Designing a minibinder against a bacterial DinB superfamily protein

The binder covers a largely helical surface of this DinB superfamily protein, formed by the target's N-terminal helix, a long helix near its C-terminus and neighbouring loops. The binder has 63 residues and makes contact mainly through its first and third helices. All structures and binding effects here are predicted by computation, not measured in a laboratory.

Target sequence: MSLSHLDQLFQQILEGWDIPTPQGLLRIKQEDAAKQLTTHPYSALKNLAHAVFWQDLWLGQLAGQPRPPSQFVWQNDFRDPDPSEWPTLRRRFVEGLQEARRYCQADPPAFGCDSEEKAVDLLLRIAIHASYHMGQLNLLKRALRASHSGTSGDDEAE

Starting design: MTEKEKLKELIKYVFRAGELSADKENKKERKEQEKIAKKMFKKLAPLVAKIIKEILEEEGFFD

Folding the sequences together gives this model.
């Protein structure tokens, strides 16, 4: 797996090759994002907070920061974010993917971690984990729209 | 299929696996797609297969 292959993965995600773009996908109103449907274990807000947590952790390792202690990970993974965090989480998700892509494009490579092999591992984790959670968020977005149609009473059968 | 073409399929399959992991009512399709994804990624690269296995085992909404 080369850095140019990884650059393509981030390009595919950021530009939405056969999937929605992150910006389009995350166009969810804050109150809807915070809503936990009875049919699903996590809100869109909690899902995105989890995705951003791991993205930031792996970007930190790419920059040379030590992996946080296991207790910190345990306490902050799947935390209950305040609904007001939604706009910031959307921005950080996209910006983190752009930052990961910049690591793929740097010439010469500018990793803070121990090796290019470790950097490739971290970059793959960022790309794959982000894509997976974008899929979960896309399903949740559809479920939220369906809940509004059922809740609205169907506009007098129009 | 070139490595770049396999990478296009990787992101698409991972995104679809995420969708299906959040779909309570399509368990059979979810399990089938997870099986296909694991098999496909095993052929692409050992590191990719390792990461996919970790995510599929730990990140699903309903298991």
């Amino acid at each position: 797996m080369s850095l140019s292959h990884l650059d393509q993965l981030f390009q595919q995600i950021l530009e939405g090759w056969d999937i929605p773009t992150p910006q389009g996908l995350l166009r969810i109103k804050q109150e809807d994002a915070a809503k936990q449907l009875t049919t699903h274990p996590y809100s869109a807000l909690k899902n995105l907070a989890h995705a951003v947590f791991w993205q930031d952790l792996w970007l930190g390792q790419l920059a040379g920061q030590p992996r946080p202690p296991s207790q910190f990970v345990w306490q902050n993974d799947f935390r209950d974010p305040d609904p007001s965090e939604w706009p910031t989480l959307r921005r950080r998700f996209v910006e983190g993917l752009q930052e990961a892509r910049r690591y793929c494009q740097a010439d010469p490579p500018a990793f803070g971690c121990d090796s290019e092999e470790k950097a490739v591992d971290l970059l793959l984790r960022i790309a794959i984990h982000a894509s997976y959670h974008m899929g979960q968020l896309n399903l949740l977005k559809r479920a939220l729209r369906a809940s509004h149609s059922g809740t609205s009473g169907d506009d007098e059968a129009e | 299929m070139t490595e770049k073409e396999k990478l296009k399929e990787l992101i698409k399959y991972v995104f679809r696996a995420g969708e299906l992991s959040a779909d309570k009512e399509n368990k059979k399709e979810r399990k089938e797609q997870e099986k296909i994804a694991k098999k496909m990624f095993k052929k692409l690269a050992p590191l990719v297969a390792k990461i996919i296995k970790e995510i599929l085992e730990e990140e699903g909404f309903f298991d």

Mutations always refer to the binder. Each design is built on and compared with the working design, the best so far, which changes only where stated.

1. Q: What does K8R, in the first helix, do to the starting design? A: It leaves the score about level. Arginine keeps lysine's packing on target Q12 and W17 and its backbone hydrogen bond to Q12. It adds a salt bridge to target D18, without a clear benefit.

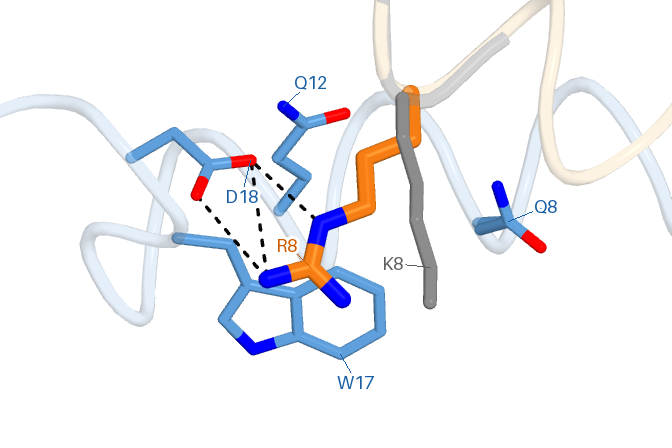
K8R beside target Q8, Q12, W17 and D18, with the old side chain gray, the new one orange and target residues blue. Each close-up shows one of several predicted models, with close polar atoms joined by dashes; the text follows the consensus of the predictions, so the two can differ.

2. Q: How does K43E/A45N, in the second helix and the following loop, fare? A: It is far superior by the score and becomes the working design. Position 43 has no lasting target contact in either form, and N45 only grazes target M1. The contacts do not explain so large a gain, and neither mutation can be credited alone.

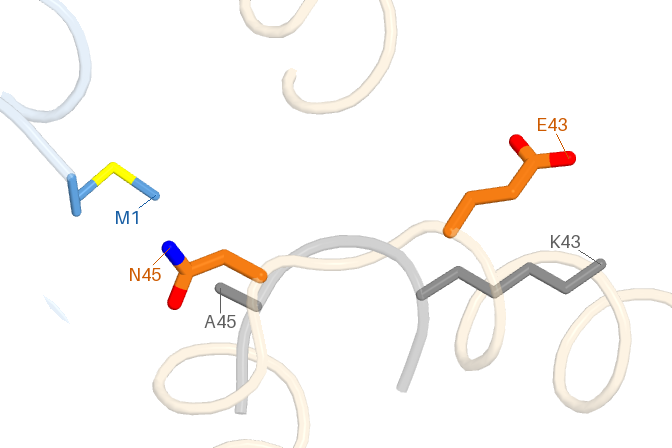
K43E/A45N, shown with target M1.

3. Q: What follows from K12N/F61H? A: Binding is less likely, by the model. In the first helix, N12 still packs on target D18 and adds a hydrogen bond to it. In the C-terminal loop, H61 loses the packing that phenylalanine made on target Y132, which may outweigh the new bond.

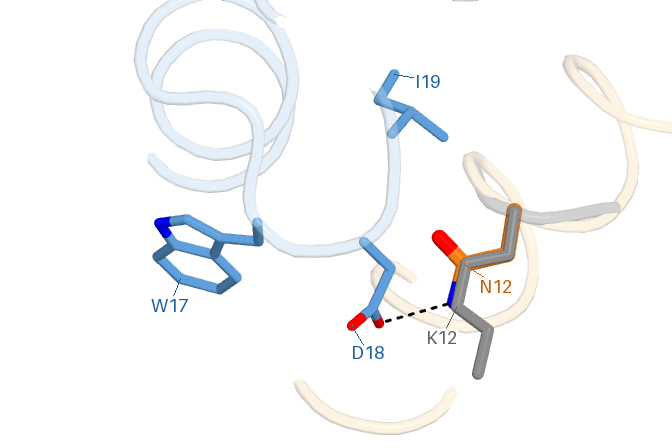
K12N with target W17, D18 and I19.

4. Q: What is the effect of L10N/I11L/F15L/I51Q? A: It is expected to reduce affinity greatly. N10 loses a faint contact with target L9, and L11 trades target S131 for Q12. L15 no longer reaches target P20 or N138, while Q51 hydrogen-bonds to target R125 but leaves D121 and I128. Thinner hydrophobic packing across both helices is a plausible cause.

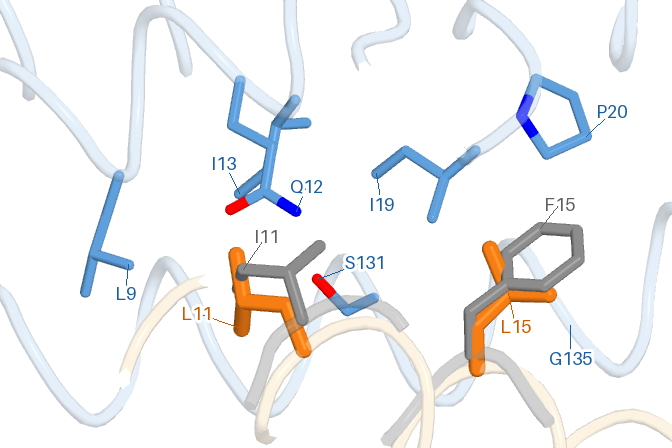
F15L and I11L among target L9, Q12, I13, I19, P20, S131 and G135.

5. Q: How does K8P compare? A: It is inferior by the score. Proline makes a backbone hydrogen bond to target Q12 but loses lysine's packing on target W17. It also lacks the amide hydrogen that a helix normally uses, so it may disturb the first helix.

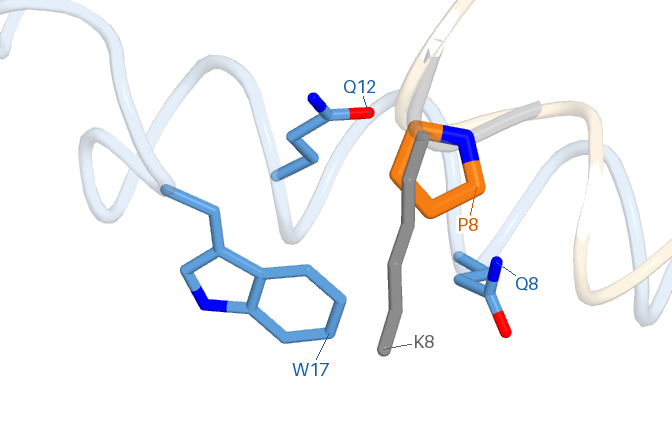
K8P near target Q8, Q12 and W17.

6. Q: What happens with S21L, late in the first helix? A: The model finds it less likely to bind. Serine packs on target Y132 and hydrogen-bonds to target Q136, whereas leucine only brushes them. This spot appears to suit a small polar side chain better than a larger hydrophobic one.

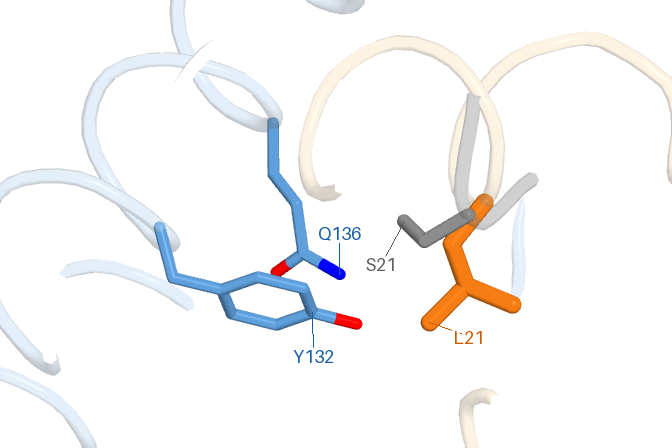
S21L with target Y132 and Q136.

7. Q: What does E59K/F61Q do at the binder's C-terminal end? A: It is expected to reduce affinity. E59, in the third helix, hydrogen-bonds to target H50, H129 and H133; lysine loses these bonds and just skims target F78. Q61 shifts from target Y132 to Y42 and F78. A carboxylate can accept hydrogen bonds from histidines and lysine's ammonium group cannot, which may account for part of the drop.

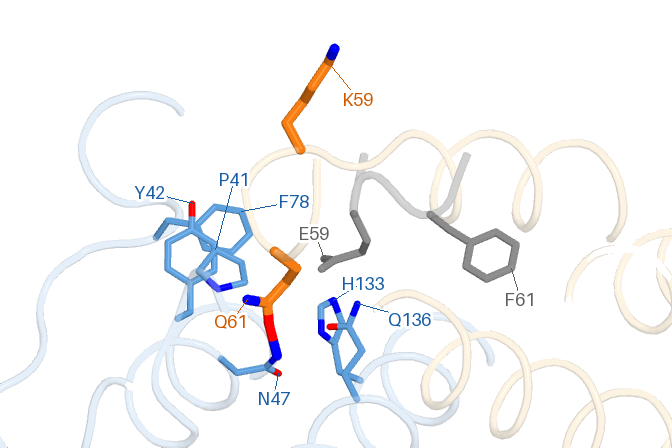
E59K/F61Q with target P41, Y42, N47, F78, H133 and Q136, the old binder overlaid on the new pose.

8. Q: Where does E19Q/E59H stand? A: By the score, it is inferior. Q19, in the first helix, keeps the hydrogen bond to target N138 but loses the salt bridge to target R142. H59 retains the hydrogen bonds to the target histidines, though not the packing on H50. Both mutations remove a negative charge, so charge may matter beyond hydrogen bonding.

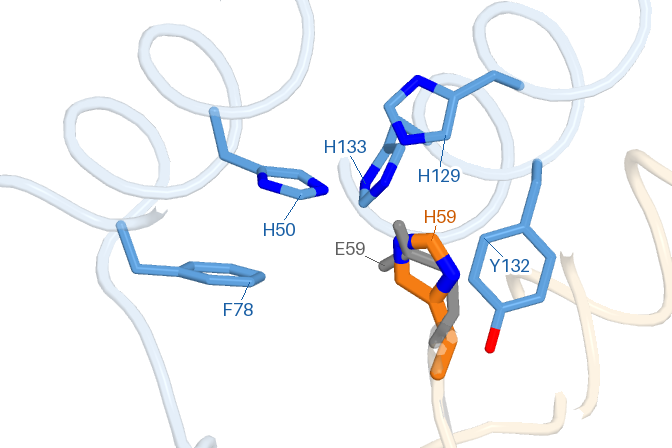
E59H with target H50, F78, H129, Y132 and H133.

9. Q: What comes of F15N/G18I/L47R/E59F? A: It is far less likely to bind, by the model. No reliable bound arrangement emerges, so new contacts cannot be read. The mutations remove F15's aromatic ring and E59's carboxylate, add bulk at G18 and put a charge where L47 packed on target L124. Any of these could contribute.

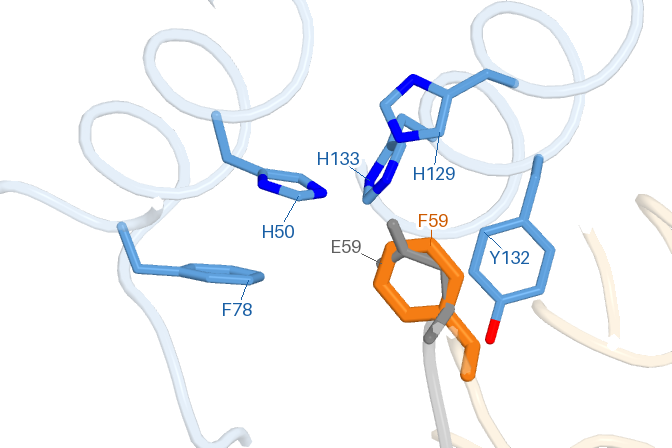
E59F with target H50, F78, H129, Y132 and H133, the variant overlaid on the earlier design's pose.

10. Q: How does K8M/E59P perform? A: A large reduction in affinity is expected. M8 keeps the contact with target W17 and adds packing on target Q8 and Q12. P59 has no persistent target contact, giving up the histidine bonds and the packing on Y132. That loss, perhaps with distortion of the third helix, seems the likelier cause.

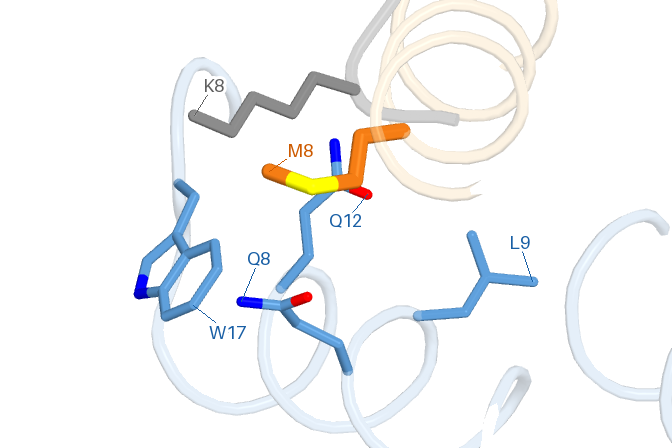
K8M with target Q8, L9, Q12 and W17.

11. Q: What does L10H/E19M do in the first helix? A: The design is inferior by the score. H10 loses leucine's light touch on target L9. M19 still packs on target G135 but forms neither the hydrogen bond to N138 nor the salt bridge to R142. As in design 8, the result is consistent with a preference for an acidic residue at binder position 19.

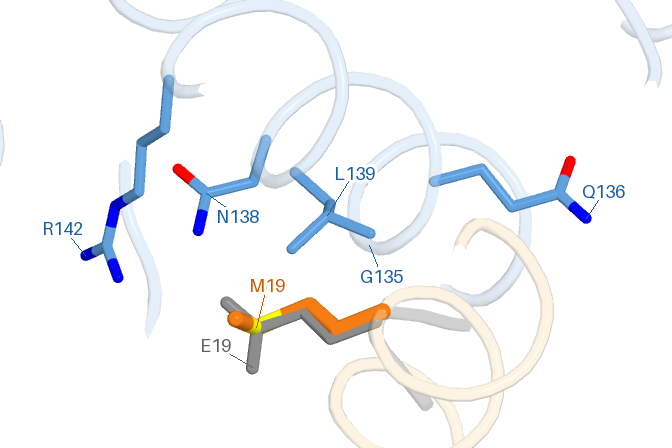
E19M with target G135, Q136, N138, L139 and R142.

12. Q: What is the result of G18M, in the first helix? A: The model makes binding much less likely. Glycine lies lightly against target Y132, G135 and Q136. Methionine packs on Y132, but binder V14 loses its packing on target I128, and binder S21 its packing on Y132. The helices probably approach too closely here to admit a large side chain.

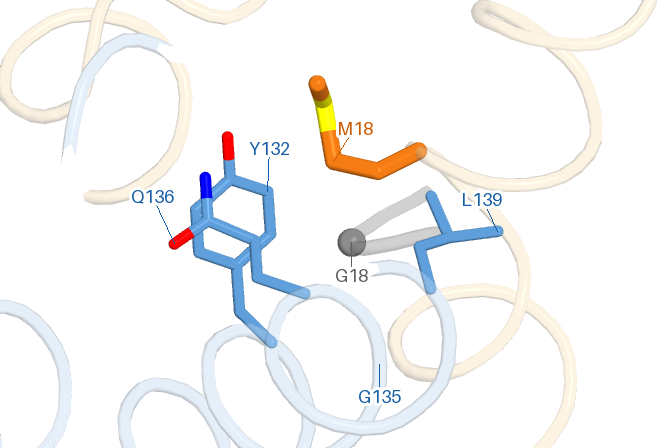
G18M with target Y132, G135, Q136 and L139.

13. Q: How does F15S/F61L turn out? A: It is expected to reduce affinity sharply. F15 packs among target I19, P20, M134, G135 and N138, while serine makes only glancing contacts. L61 loses target Y132. Designs 3 and 7 also lose that Y132 contact yet fall less, which points tentatively to the emptied F15 site.

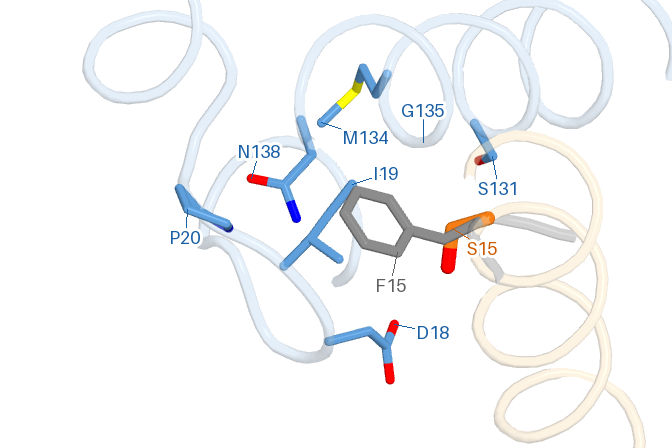
F15S with target D18, I19, P20, S131, M134, G135 and N138.

14. Q: What does I52V, in the third helix, do? A: It is expected to enhance affinity and becomes the working design. Valine is one carbon smaller and packs on target I128 just as isoleucine did. Binder K8 and I11 regain contacts with target Q12, but inferior designs show these too, so the contacts leave the gain unexplained.

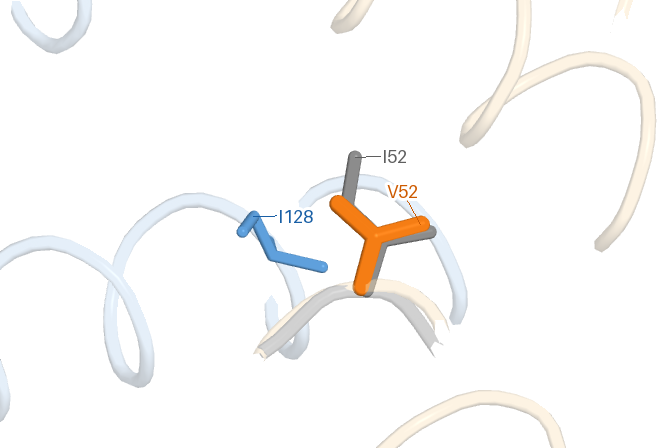
I52V beside target I128.

15. Q: How does K12N/L47P/I51K/E59V compare? A: The score marks it as far inferior. N12 again hydrogen-bonds to target D18, but P47 leaves target L124 and V59 loses the histidine bonds. K51 gains a salt bridge to target D121 while losing I128 and placing its positive charge near R125. The new polar contacts seem poor compensation for the damage along the third helix.

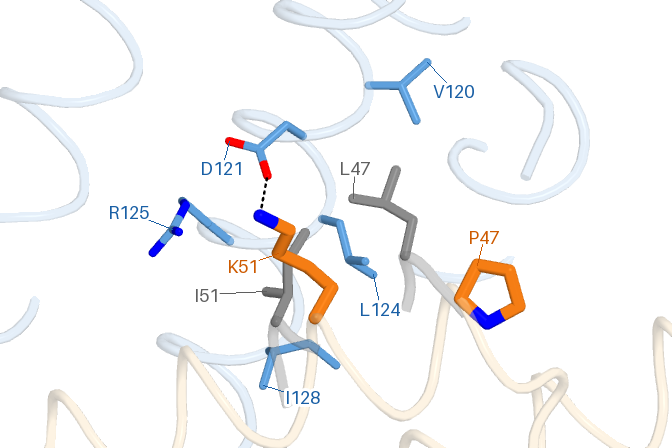
I51K and L47P with target V120, D121, L124, R125 and I128.

16. Q: What does K8R do in the present working design? A: Expected affinity is essentially unchanged. As in design 1, arginine preserves the contacts with target Q12 and W17 and adds a salt bridge to D18. Water competes for charged groups at a protein surface, which may be why this bridge brings so little.

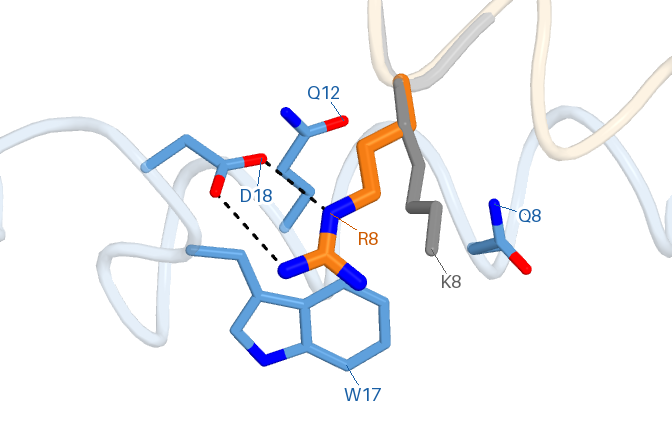
K8R with target Q8, Q12, W17 and D18.

17. Q: What happens with L7P, in the first helix? A: This design is less likely to bind, by the model. Leucine packs on target M1, H5 and L9, whereas proline only grazes target Q8 and Q12. Binder K4 also loses its hydrogen bonds to target S4 and Q8, suggesting that proline unsettles this end of the helix.

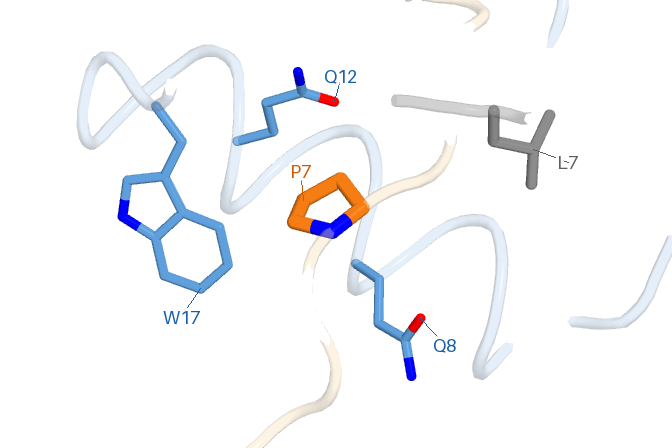
L7P with target Q8, Q12 and W17, the old binder overlaid on the new pose.

18. Q: What is the effect of K8R/Y13V/E25S/E34Q? A: It is superior by the score and becomes the working design. R8 again forms its salt bridge to target D18. Positions 13 (first helix), 25 (loop) and 34 (second helix) have no sustained target contact before or after. Binder S21 and A22 gain hydrogen bonds to target Y132 and H40, respectively. Since K8R alone changes little, the other mutations or the combination may help indirectly.

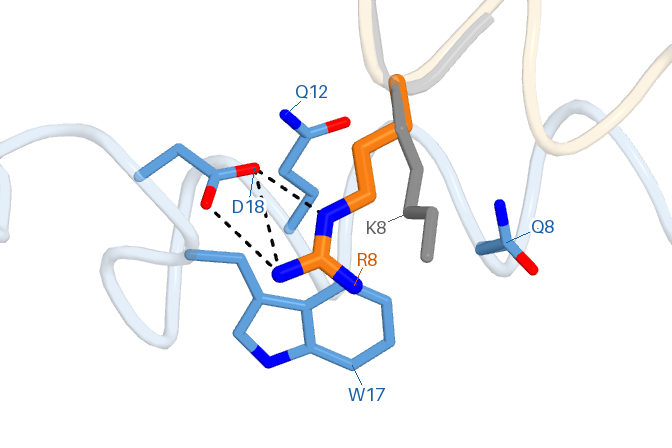
K8R with target Q8, Q12, W17 and D18.

19. Q: How does G18I/I51M/I55H/E59I fare? A: Affinity is expected to fall steeply. I18 presses on target Y132, G135 and Q136, and binder V14 loses target I128, as it did with G18M. M51 shifts from target R125 toward E117 and V120, H55 hydrogen-bonds to R125 but leaves H129, and I59 loses the histidine bonds. Crowding at position 18 and the missing carboxylate are plausible causes.

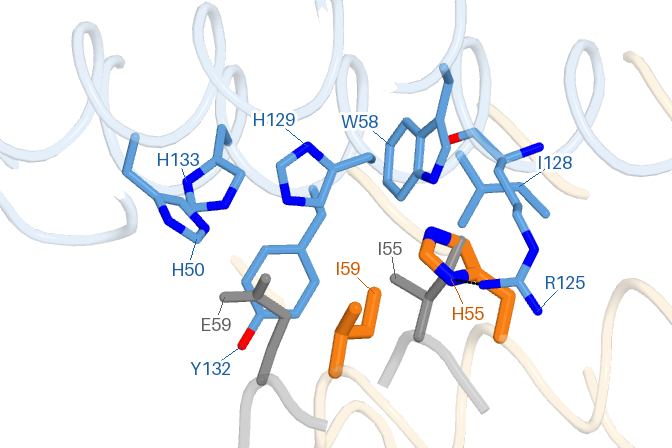
E59I and I55H with target H50, W58, R125, I128, H129, Y132 and H133.

The best overall is design 18, which carries K8R/Y13V/E25S/E34Q/K43E/A45N/I52V. It is far superior to the start by the score, and its interface is predicted with confidence.

Final design: MTEKEKLRELIKVVFRAGELSADKSNKKERKEQQKIAKKMFKELNPLVAKIVKEILEEEGFFD

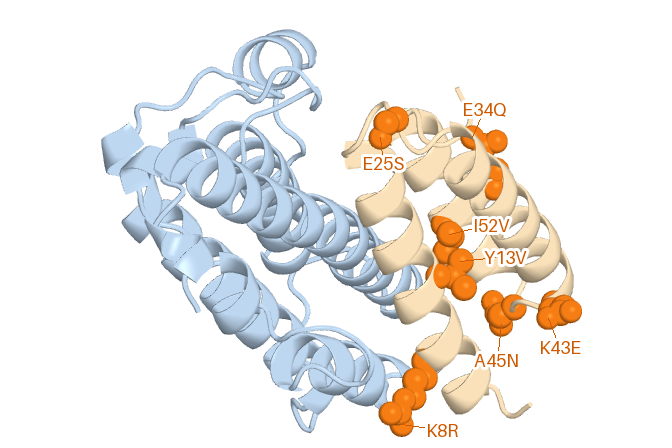
The whole final complex, with the target pale blue, the binder pale orange and side chains that differ from the start as orange spheres.

On the binder's first helix, the predictions favor hydrophobic L7, I11 and V14 against the target's N-terminal helix and the patch around I128, and a large aromatic F15 between target I19, P20 and M134. They favor glycine at binder position 18 and a small hydrogen-bonding residue at 21, both facing target Y132 and Q136. Lysine and arginine serve about equally at binder position 8.

On the third helix, they favor hydrophobic residues at 47, 51, 52 and 55 along target L124, R125 and I128, with valine preferred to isoleucine at 52. Binder F61 adds packing on target Y132. Glutamate is favored at binder position 19, beside target N138 and R142, and at 59, among target H50, H129 and H133. The preferences at 15, 19, 47, 51, 55, 59 and 61 rest on combined mutations and are less certain.

The predictions argue against prolines in the contacting helices, bulk at binder positions 18 and 21, shrinking F15, and trading hydrophobic packing for an extra polar contact. They also favor exploring positions with little or no target contact, where most of the retained mutations lie.